The starting design is a helical minibinder of 91 residues that rests its second and third helices against a loop region of its target, a 2Fe-2S ferredoxin-type domain-containing protein from Nocardia.

Target sequence: MTHQSPPLVVELHRSGRTVLVPPALTVLEALENVGVAVDSMCRAGICGTCETVALSGTGTRPDHYPRPLRLCTTAPGTLTHLVLDL

Starting design: MRMAARRIIRSLRRLIKNVRGKDHRPELVVIGRNLRMILPYLTEDDRREIARLFRIIHKLKKKRTGRSFRLMRRHYRRLIRLFRRIKRRVP

Co-folded model of the target and the binder:
Amino acid sequence: MTHQSPPLVVELHRSGRTVLVPPALTVLEALENVGVAVDSMCRAGICGTCETVALSGTGTRPDHYPRPLRLCTTAPGTLTHLVLDL
Amino acid sequence: MRMAARRIIRSLRRLIKNVRGKDHRPELVVIGRNLRMILPYLTEDDRREIARLFRIIHKLKKKRTGRSFRLMRRHYRRLIRLFRRIKRRVP
């Protein structure tokens, strides 16, 4: 029996697409599943190759935007909505 | 933790064997999954070196030349040596 976080809604500012990130996936994985190309190497949040500018975001905790995010370790949880410079 | 390090090494060997291939993602997924498991056991120097080597390989991957493939293999081998050292340290 599993309690699930709500999905994260990701808007791609440049392309105008909207992608839902289910609780089991990272943003990187969800984007890959719908054919949006994002570079990655380590996929563990340490090398920075998946770093993408987030223009804004909404969640349970405020943050400053724009800011870089490592999409390979960004997931639903504290975020509910995210706008990426993609 | 030793098994996660072994899985990383195995995937790095597969990447060396198929360095000219266009799709490294399946092996990188395996590496990432296992690397996340061992992150708490890595020193700051380990993390920095892993990141540096992956960034170099990333740049070389885009060039698609015989020389870039030879250099990619060299750097993947450096990663293997690093993970062998890490494997000896983890529980």

From helix 2, the binder's Leu28, Val29, Leu35 and Arg36 meet the target's Met41, Arg43 and Ala44. Helix 3 covers target Met41, Cys42, Ile46, Cys47 and Thr49, and its His58 and Lys62 make polar contacts with target Asp39. All structures and binding effects here are model predictions, so experiments might show something different. Each variant is built on the best design so far, called the template, and compared with it.

## Leu28 to His

Binder Leu28, in helix 2, lies against target Met41. Is changing it to His beneficial, detrimental or neutral?

The prediction is beneficial, and His28 joins the template. Histidine keeps the contact and adds a hydrogen bond to the Met41 backbone. Loops often leave backbone groups free to pair, which probably explains why a polar ring suits this spot.

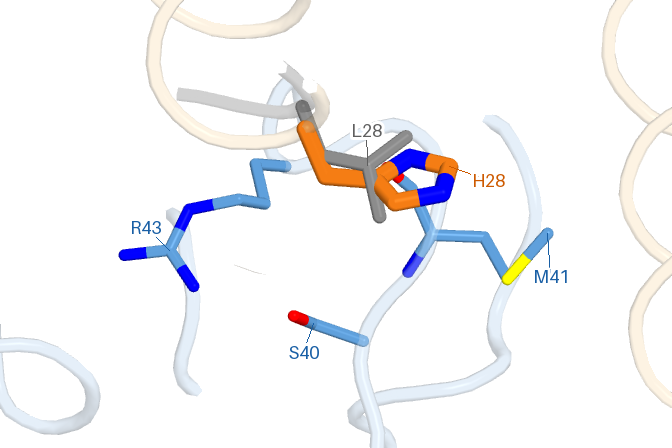
Leu28 to His, with the old side chain in gray, the new one in orange, and target Ser40, Met41 and Arg43 in blue. The close-ups each come from a single predicted structure, whose polar contacts are dashed; the description keeps to bonds found in a majority of the models.

## Arg36 to Lys

Binder Arg36, also in helix 2, touches target Ala44 and hydrogen-bonds to the backbone of target Arg43. Does Lys here make a stronger binder?

No, predicted binding is weaker, so Arg36 stays. Lysine still touches Ala44 but loses the hydrogen bond. Since the charge is unchanged, arginine's longer reach and branched tip seem to be what matters.

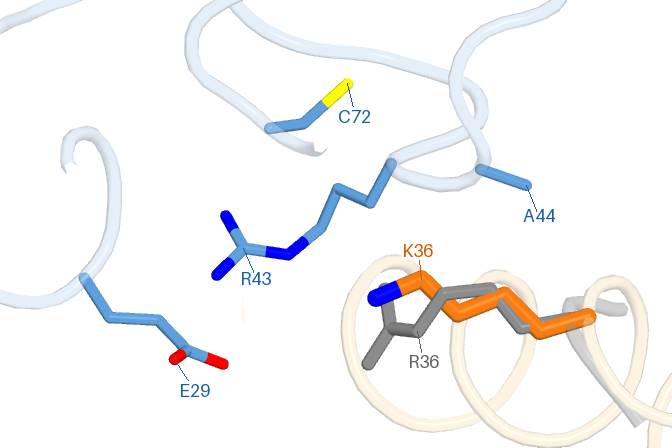
Arg36 to Lys, with target Glu29, Arg43, Ala44 and Cys72.

## His28 to Val

Binder His28 rests on target Met41 and bonds to its backbone. Is Val better, worse or a tie?

It is predicted to be much worse, and His28 stays. The variant cannot be placed reliably on the target. Valine has neither histidine's side-chain hydrogen bond nor leucine's length, so it may simply fall short of the loop.

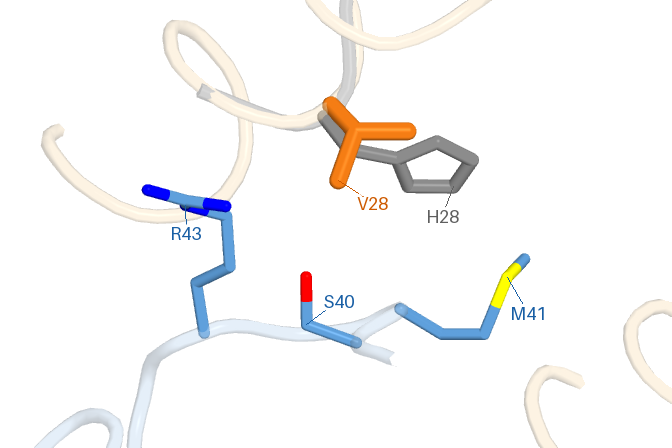
His28 to Val, with target Ser40, Met41 and Arg43.

## Arg25 to Leu and Ile57 to Ala

Binder Arg25 in helix 2 contacts target Glu32, while Ile57 in helix 3 contacts target Met41. With Leu and Ala in their places, does the binder attach better?

Yes, it is predicted to, and both substitutions carry forward. Leu25 only grazes target Glu32, Ser40 and Arg43, and Ala57 hardly reaches Met41. Removing a positive charge near Arg43 might help, but neither substitution can be credited alone.

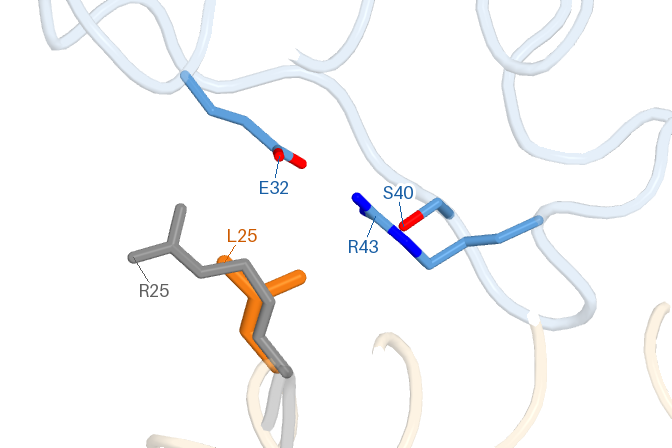
Arg25 to Leu, with target Glu32, Ser40 and Arg43.

## Phe54 to Leu

Binder Phe54, in helix 3, spans target Met41, Cys42 and Cys47. Is Leu predicted to strengthen or weaken binding?

Neither: predicted binding stays about the same, and the template keeps Phe54. Leucine loses Cys47 but holds Met41 and Cys42, suggesting that a smaller hydrophobic side chain can do most of the ring's work.

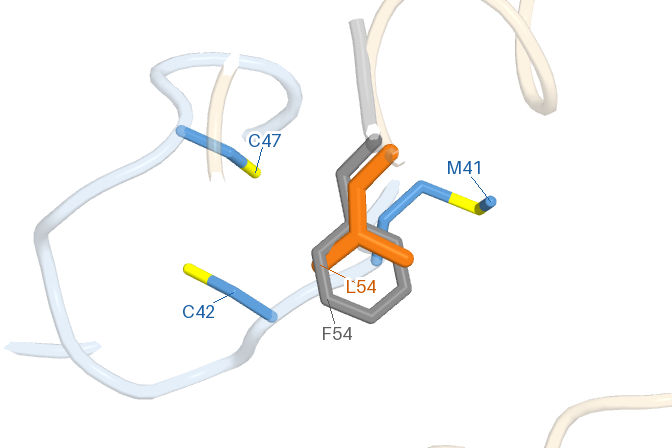
Phe54 to Leu, with target Met41, Cys42 and Cys47.

## Ala57 to Leu and Tyr76 to Phe

Binder Ala57 brushes target Met41, and Tyr76 leans on the same methionine from helix 4. Is it true that Leu57 with Phe76 would favor binding?

No, computed binding is essentially unaffected, and neither is kept. Leu57 still only brushes Met41, and Phe76 makes no lasting target contact. The tyrosine's contact appears dispensable, at least in this pairing.

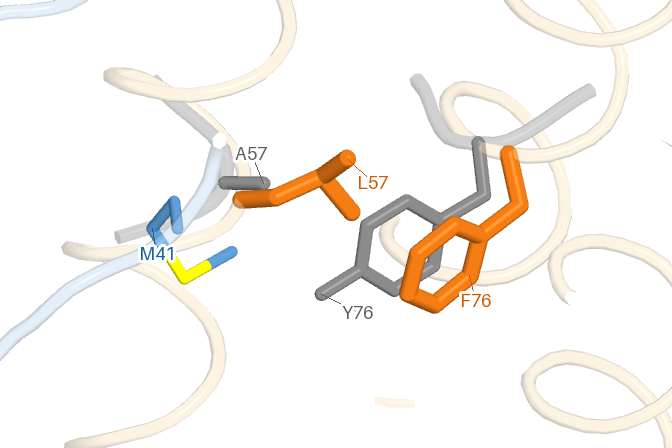
Ala57 to Leu and Tyr76 to Phe, with target Met41.

## Leu35 to Trp and Ala51 to Val

Binder Leu35 in helix 2 sits against target Ala44, and Ala51 in helix 3 against target Cys47. Is enlarging them to Trp and Val helpful, harmful or neutral?

It is very harmful in the prediction, so the template stands. No dependable bound arrangement emerges. Extra bulk could keep the target loop from settling between the helices, though either substitution might be responsible.

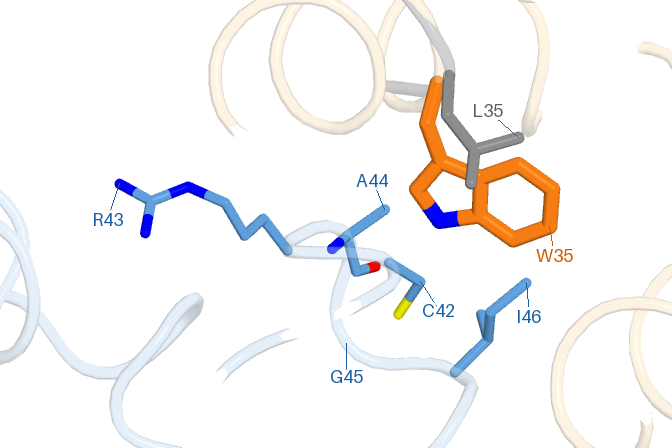
Leu35 to Trp, laid onto the earlier design's pose, with target Cys42, Arg43, Ala44, Gly45 and Ile46.

## Arg14 to Leu and Arg78 to Glu

Binder Arg14 in helix 1 and Arg78 in helix 4 have no consistent contact with the target. Is a variant with Leu14 and Glu78 a stronger binder?

Yes, it is predicted to be stronger, and it becomes the template. Neither new residue engages the target, although binder Leu25 now settles against target Glu32. The contacts do not really explain the gain. Trimming the binder's large positive charge may steady its helices.

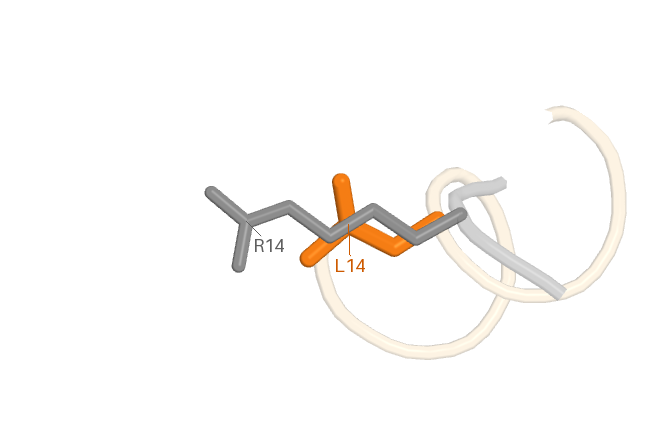
Arg14 to Leu, with no target residue close enough to be drawn.

## Leu25 to Tyr

Binder Leu25 lies against Glu32, which belongs to a target helix. Does Tyr come out better, worse or level?

Predicted binding is worse, and Leu25 stays. Tyrosine keeps the contact and even adds a hydrogen bond to Glu32, so the contacts alone do not account for the loss. Perhaps a bond that competes with water cannot pay for accommodating the ring.

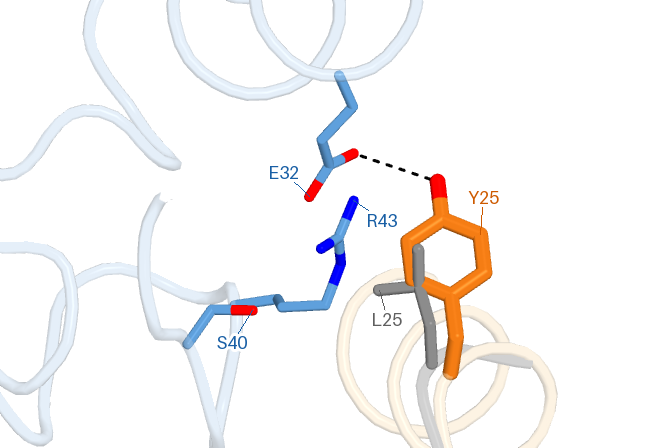
Leu25 to Tyr, with target Glu32, Ser40 and Arg43.

## Leu25 to Arg and Val29 to Arg

Binder Leu25 contacts target Glu32, and Val29, one turn along, now only skims target Arg43. Does the binder attach better with Arg at both positions?

No, it is expected to attach far less well, and the pair is dropped. Arg25 scarcely meets Glu32. Arg29 forms a salt bridge with that glutamate but also comes close to target Arg43, where repulsion between like charges may outweigh the gain.

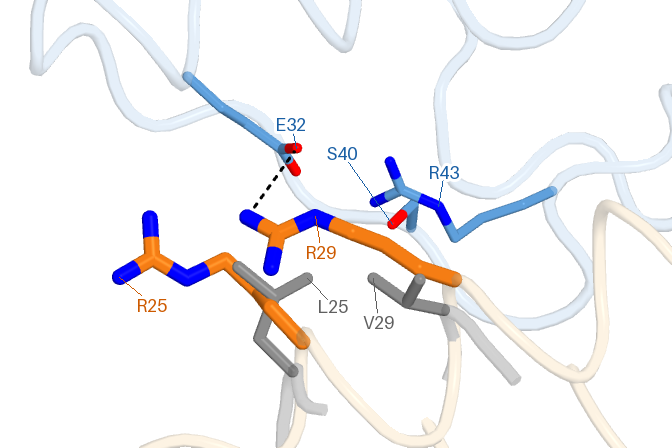
Leu25 to Arg and Val29 to Arg, with target Glu32, Ser40 and Arg43.

## Leu25 to Phe and Ala51 to Val

Binder Leu25 touches target Glu32, and Ala51 touches target Cys47. Would Phe25 with Val51 strengthen or weaken binding?

They are predicted to weaken it greatly, and neither is kept. Phe25 still meets Glu32, Val51 touches target Ile46 as well as Cys47, and binder Leu39 gains contact with Ile46. However, binder Phe54 and Arg55 no longer nestle against Cys47. Valine may wedge the loop out of position. Both variants containing it fare badly, but neither isolates it.

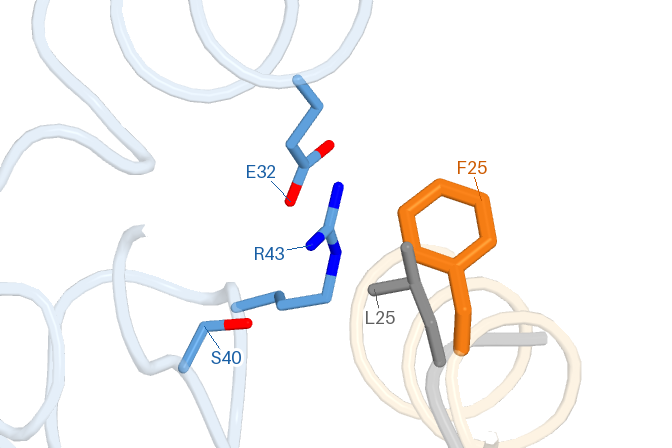
Leu25 to Phe, with target Glu32, Ser40 and Arg43.

## Arg36 to Lys and Leu39 to Phe

Binder Arg36 bonds to the target's Arg43 backbone and touches Ala44, while its helix 2 neighbor Leu39 grazes target Ala44 and Ile46. True or false: Lys36 with Phe39 would favor binding?

False, the pair strongly disfavors predicted binding and is set aside. Phe39 rests on Ile46 and binder Val29 on Arg43, but the backbone hydrogen bond is gone again. Lys36 was harmful alone, and the added ring may bring a cost of its own.

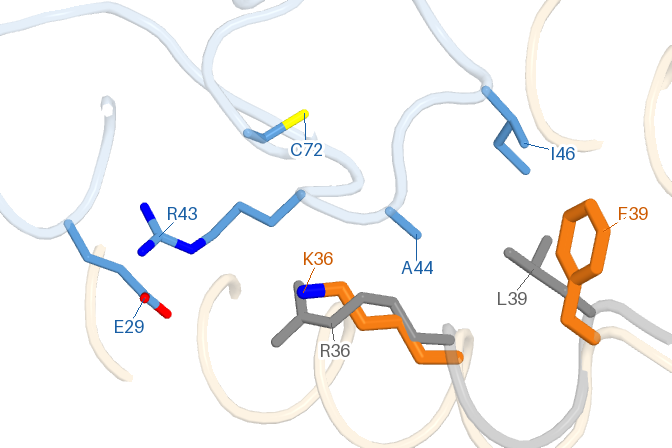
Arg36 to Lys and Leu39 to Phe, with target Glu29, Arg43, Ala44, Ile46 and Cys72.

## Leu25 to Lys and Tyr76 to Arg

Binder Leu25 and Tyr76 lie against target Glu32 and Met41, respectively. Are Lys25 and Arg76 together beneficial, detrimental or neutral?

They are predicted to be severely detrimental, leaving the template unchanged. The binder's position becomes too uncertain to read contacts from. Positive charge could be unwelcome near target Arg43, beside the hydrophobic Met41, or in both places.

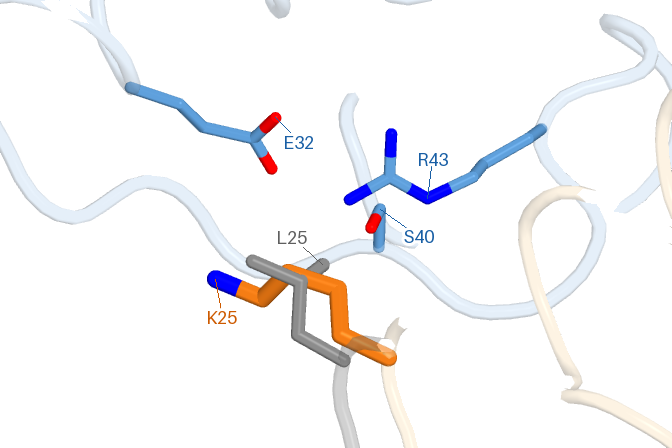
Leu25 to Lys, with target Glu32, Ser40 and Arg43.

## His58 to Ile

Binder His58, in helix 3, touches target Asp39, Met41 and Thr49, and hydrogen-bonds to Asp39. Does Ile give a stronger binder?

No, it is predicted to bind about as well, and His58 stays. Isoleucine touches the same residues without the hydrogen bond, while binder Arg55 loses its close fit against target Cys47. Filling this space seems to matter more than bonding to Asp39.

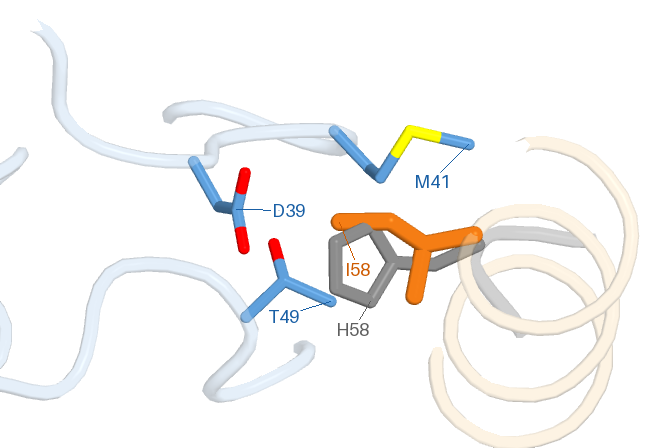
His58 to Ile, with target Asp39, Met41 and Thr49.

## Arg47 to Tyr and Phe54 to Leu

In helix 3, binder Arg47 just reaches target Ile46, and Phe54 covers target Met41, Cys42 and Cys47. Is Tyr47 with Leu54 better, worse or a tie?

The prediction is much worse, and both are discarded. Tyr47 lies against Ile46 and binder Val29 against target Arg43, while Leu54 again misses Cys47. Leu54 alone was neutral on an earlier template, so suspicion falls on the tyrosine or the combination.

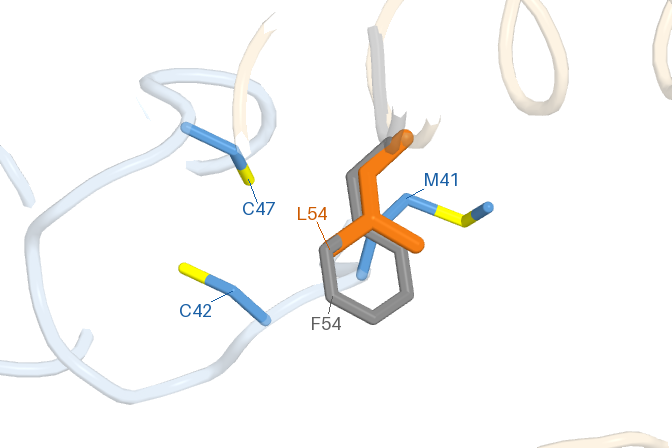
Phe54 to Leu, with target Met41, Cys42 and Cys47.

## Phe54 to Tyr

The ring of binder Phe54 sits among target Met41, Cys42 and Cys47. Does the binder attach better with Tyr, which adds just a hydroxyl?

No, modelled attachment is far poorer, so Phe54 stays. Tyrosine keeps the same neighbors, but binder Leu25 eases off target Glu32, and binder Arg55 off Cys47. Since leucine was tolerated, the site probably lacks either the room or a polar partner for the hydroxyl.

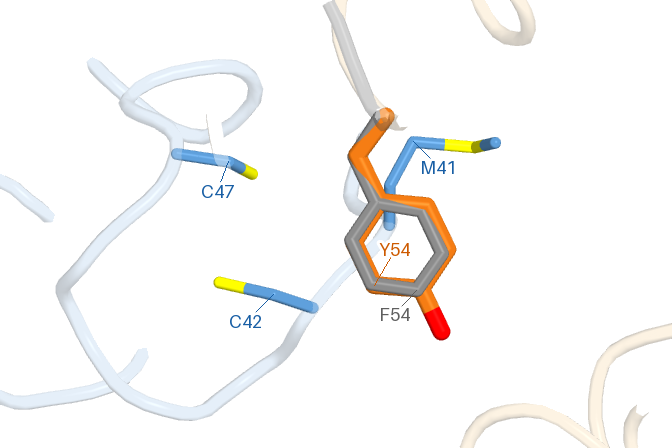
Phe54 to Tyr, with target Met41, Cys42 and Cys47.

## Leu39 to Tyr and Ala57 to Leu

Binder Leu39 lightly touches target Ala44 and Ile46, as Ala57 does target Met41. Are Tyr39 and Leu57 predicted to strengthen or weaken binding?

They weaken predicted binding and are not kept. Tyr39 presses on Ile46, as binder Leu35 and Ala51 now do, while Arg55 loses its snug contact with target Cys47. Crowding around Ile46 may shift the loop, though the two substitutions cannot be separated here.

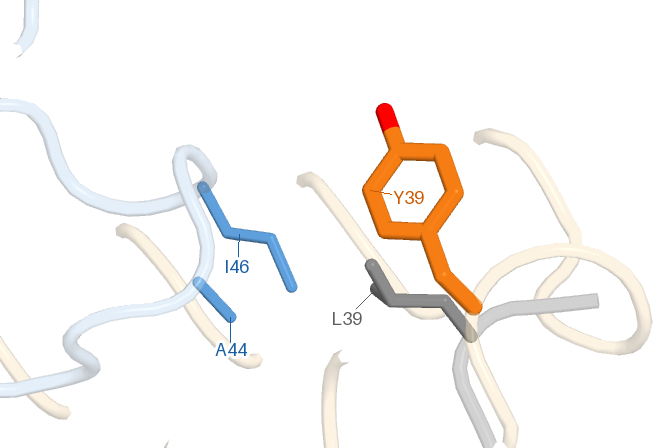
Leu39 to Tyr, with target Ala44 and Ile46.

## What this target wants

The best design combines Arg14 to Leu, Arg25 to Leu, Leu28 to His, Ile57 to Ala and Arg78 to Glu. It is predicted to bind far better than the start, with a confidently modelled interface.

Final design: MRMAARRIIRSLRLLIKNVRGKDHLPEHVVIGRNLRMILPYLTEDDRREIARLFRIAHKLKKKRTGRSFRLMRRHYRELIRLFRRIKRRVP

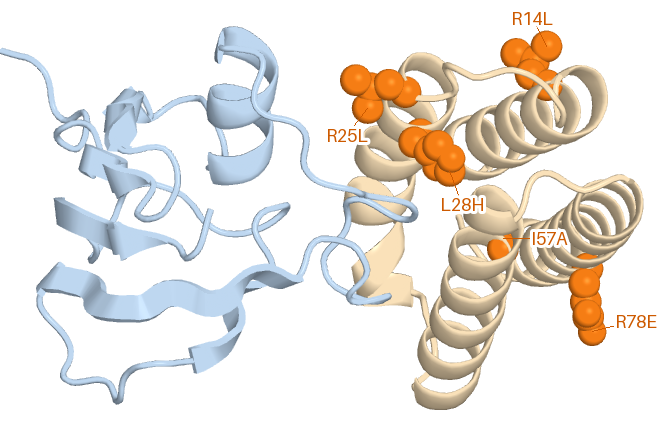
The whole final complex, with the target in pale blue, the binder in pale orange and the side chains that differ from the start as orange spheres.

The predictions favor a binder that holds the target loop from Asp39 to Thr49 by its backbone while fitting closely around its nonpolar side chains. Binder His28 and Arg36 supply the best-supported hydrogen bonds, to the backbones of target Met41 and Arg43. Binder Arg55 bonds to the Cys47 backbone, Lys62 pairs with Asp39 and Ile50 covers Ile46, though none of these was varied.

Binder position 54 is best kept hydrophobic, with Phe or Leu and no hydroxyl, while position 58 accepts His or Ile. Leu is the favored choice at 25, alongside Leu35, Leu39 and a small Ala51.

The predictions argue against added positive charge near target Arg43 and Met41, and against added bulk around Ala44, Ile46 and Cys47, although both warnings rest on paired substitutions. A new contact is not enough to justify a change, since several variants gain one and still lose predicted affinity.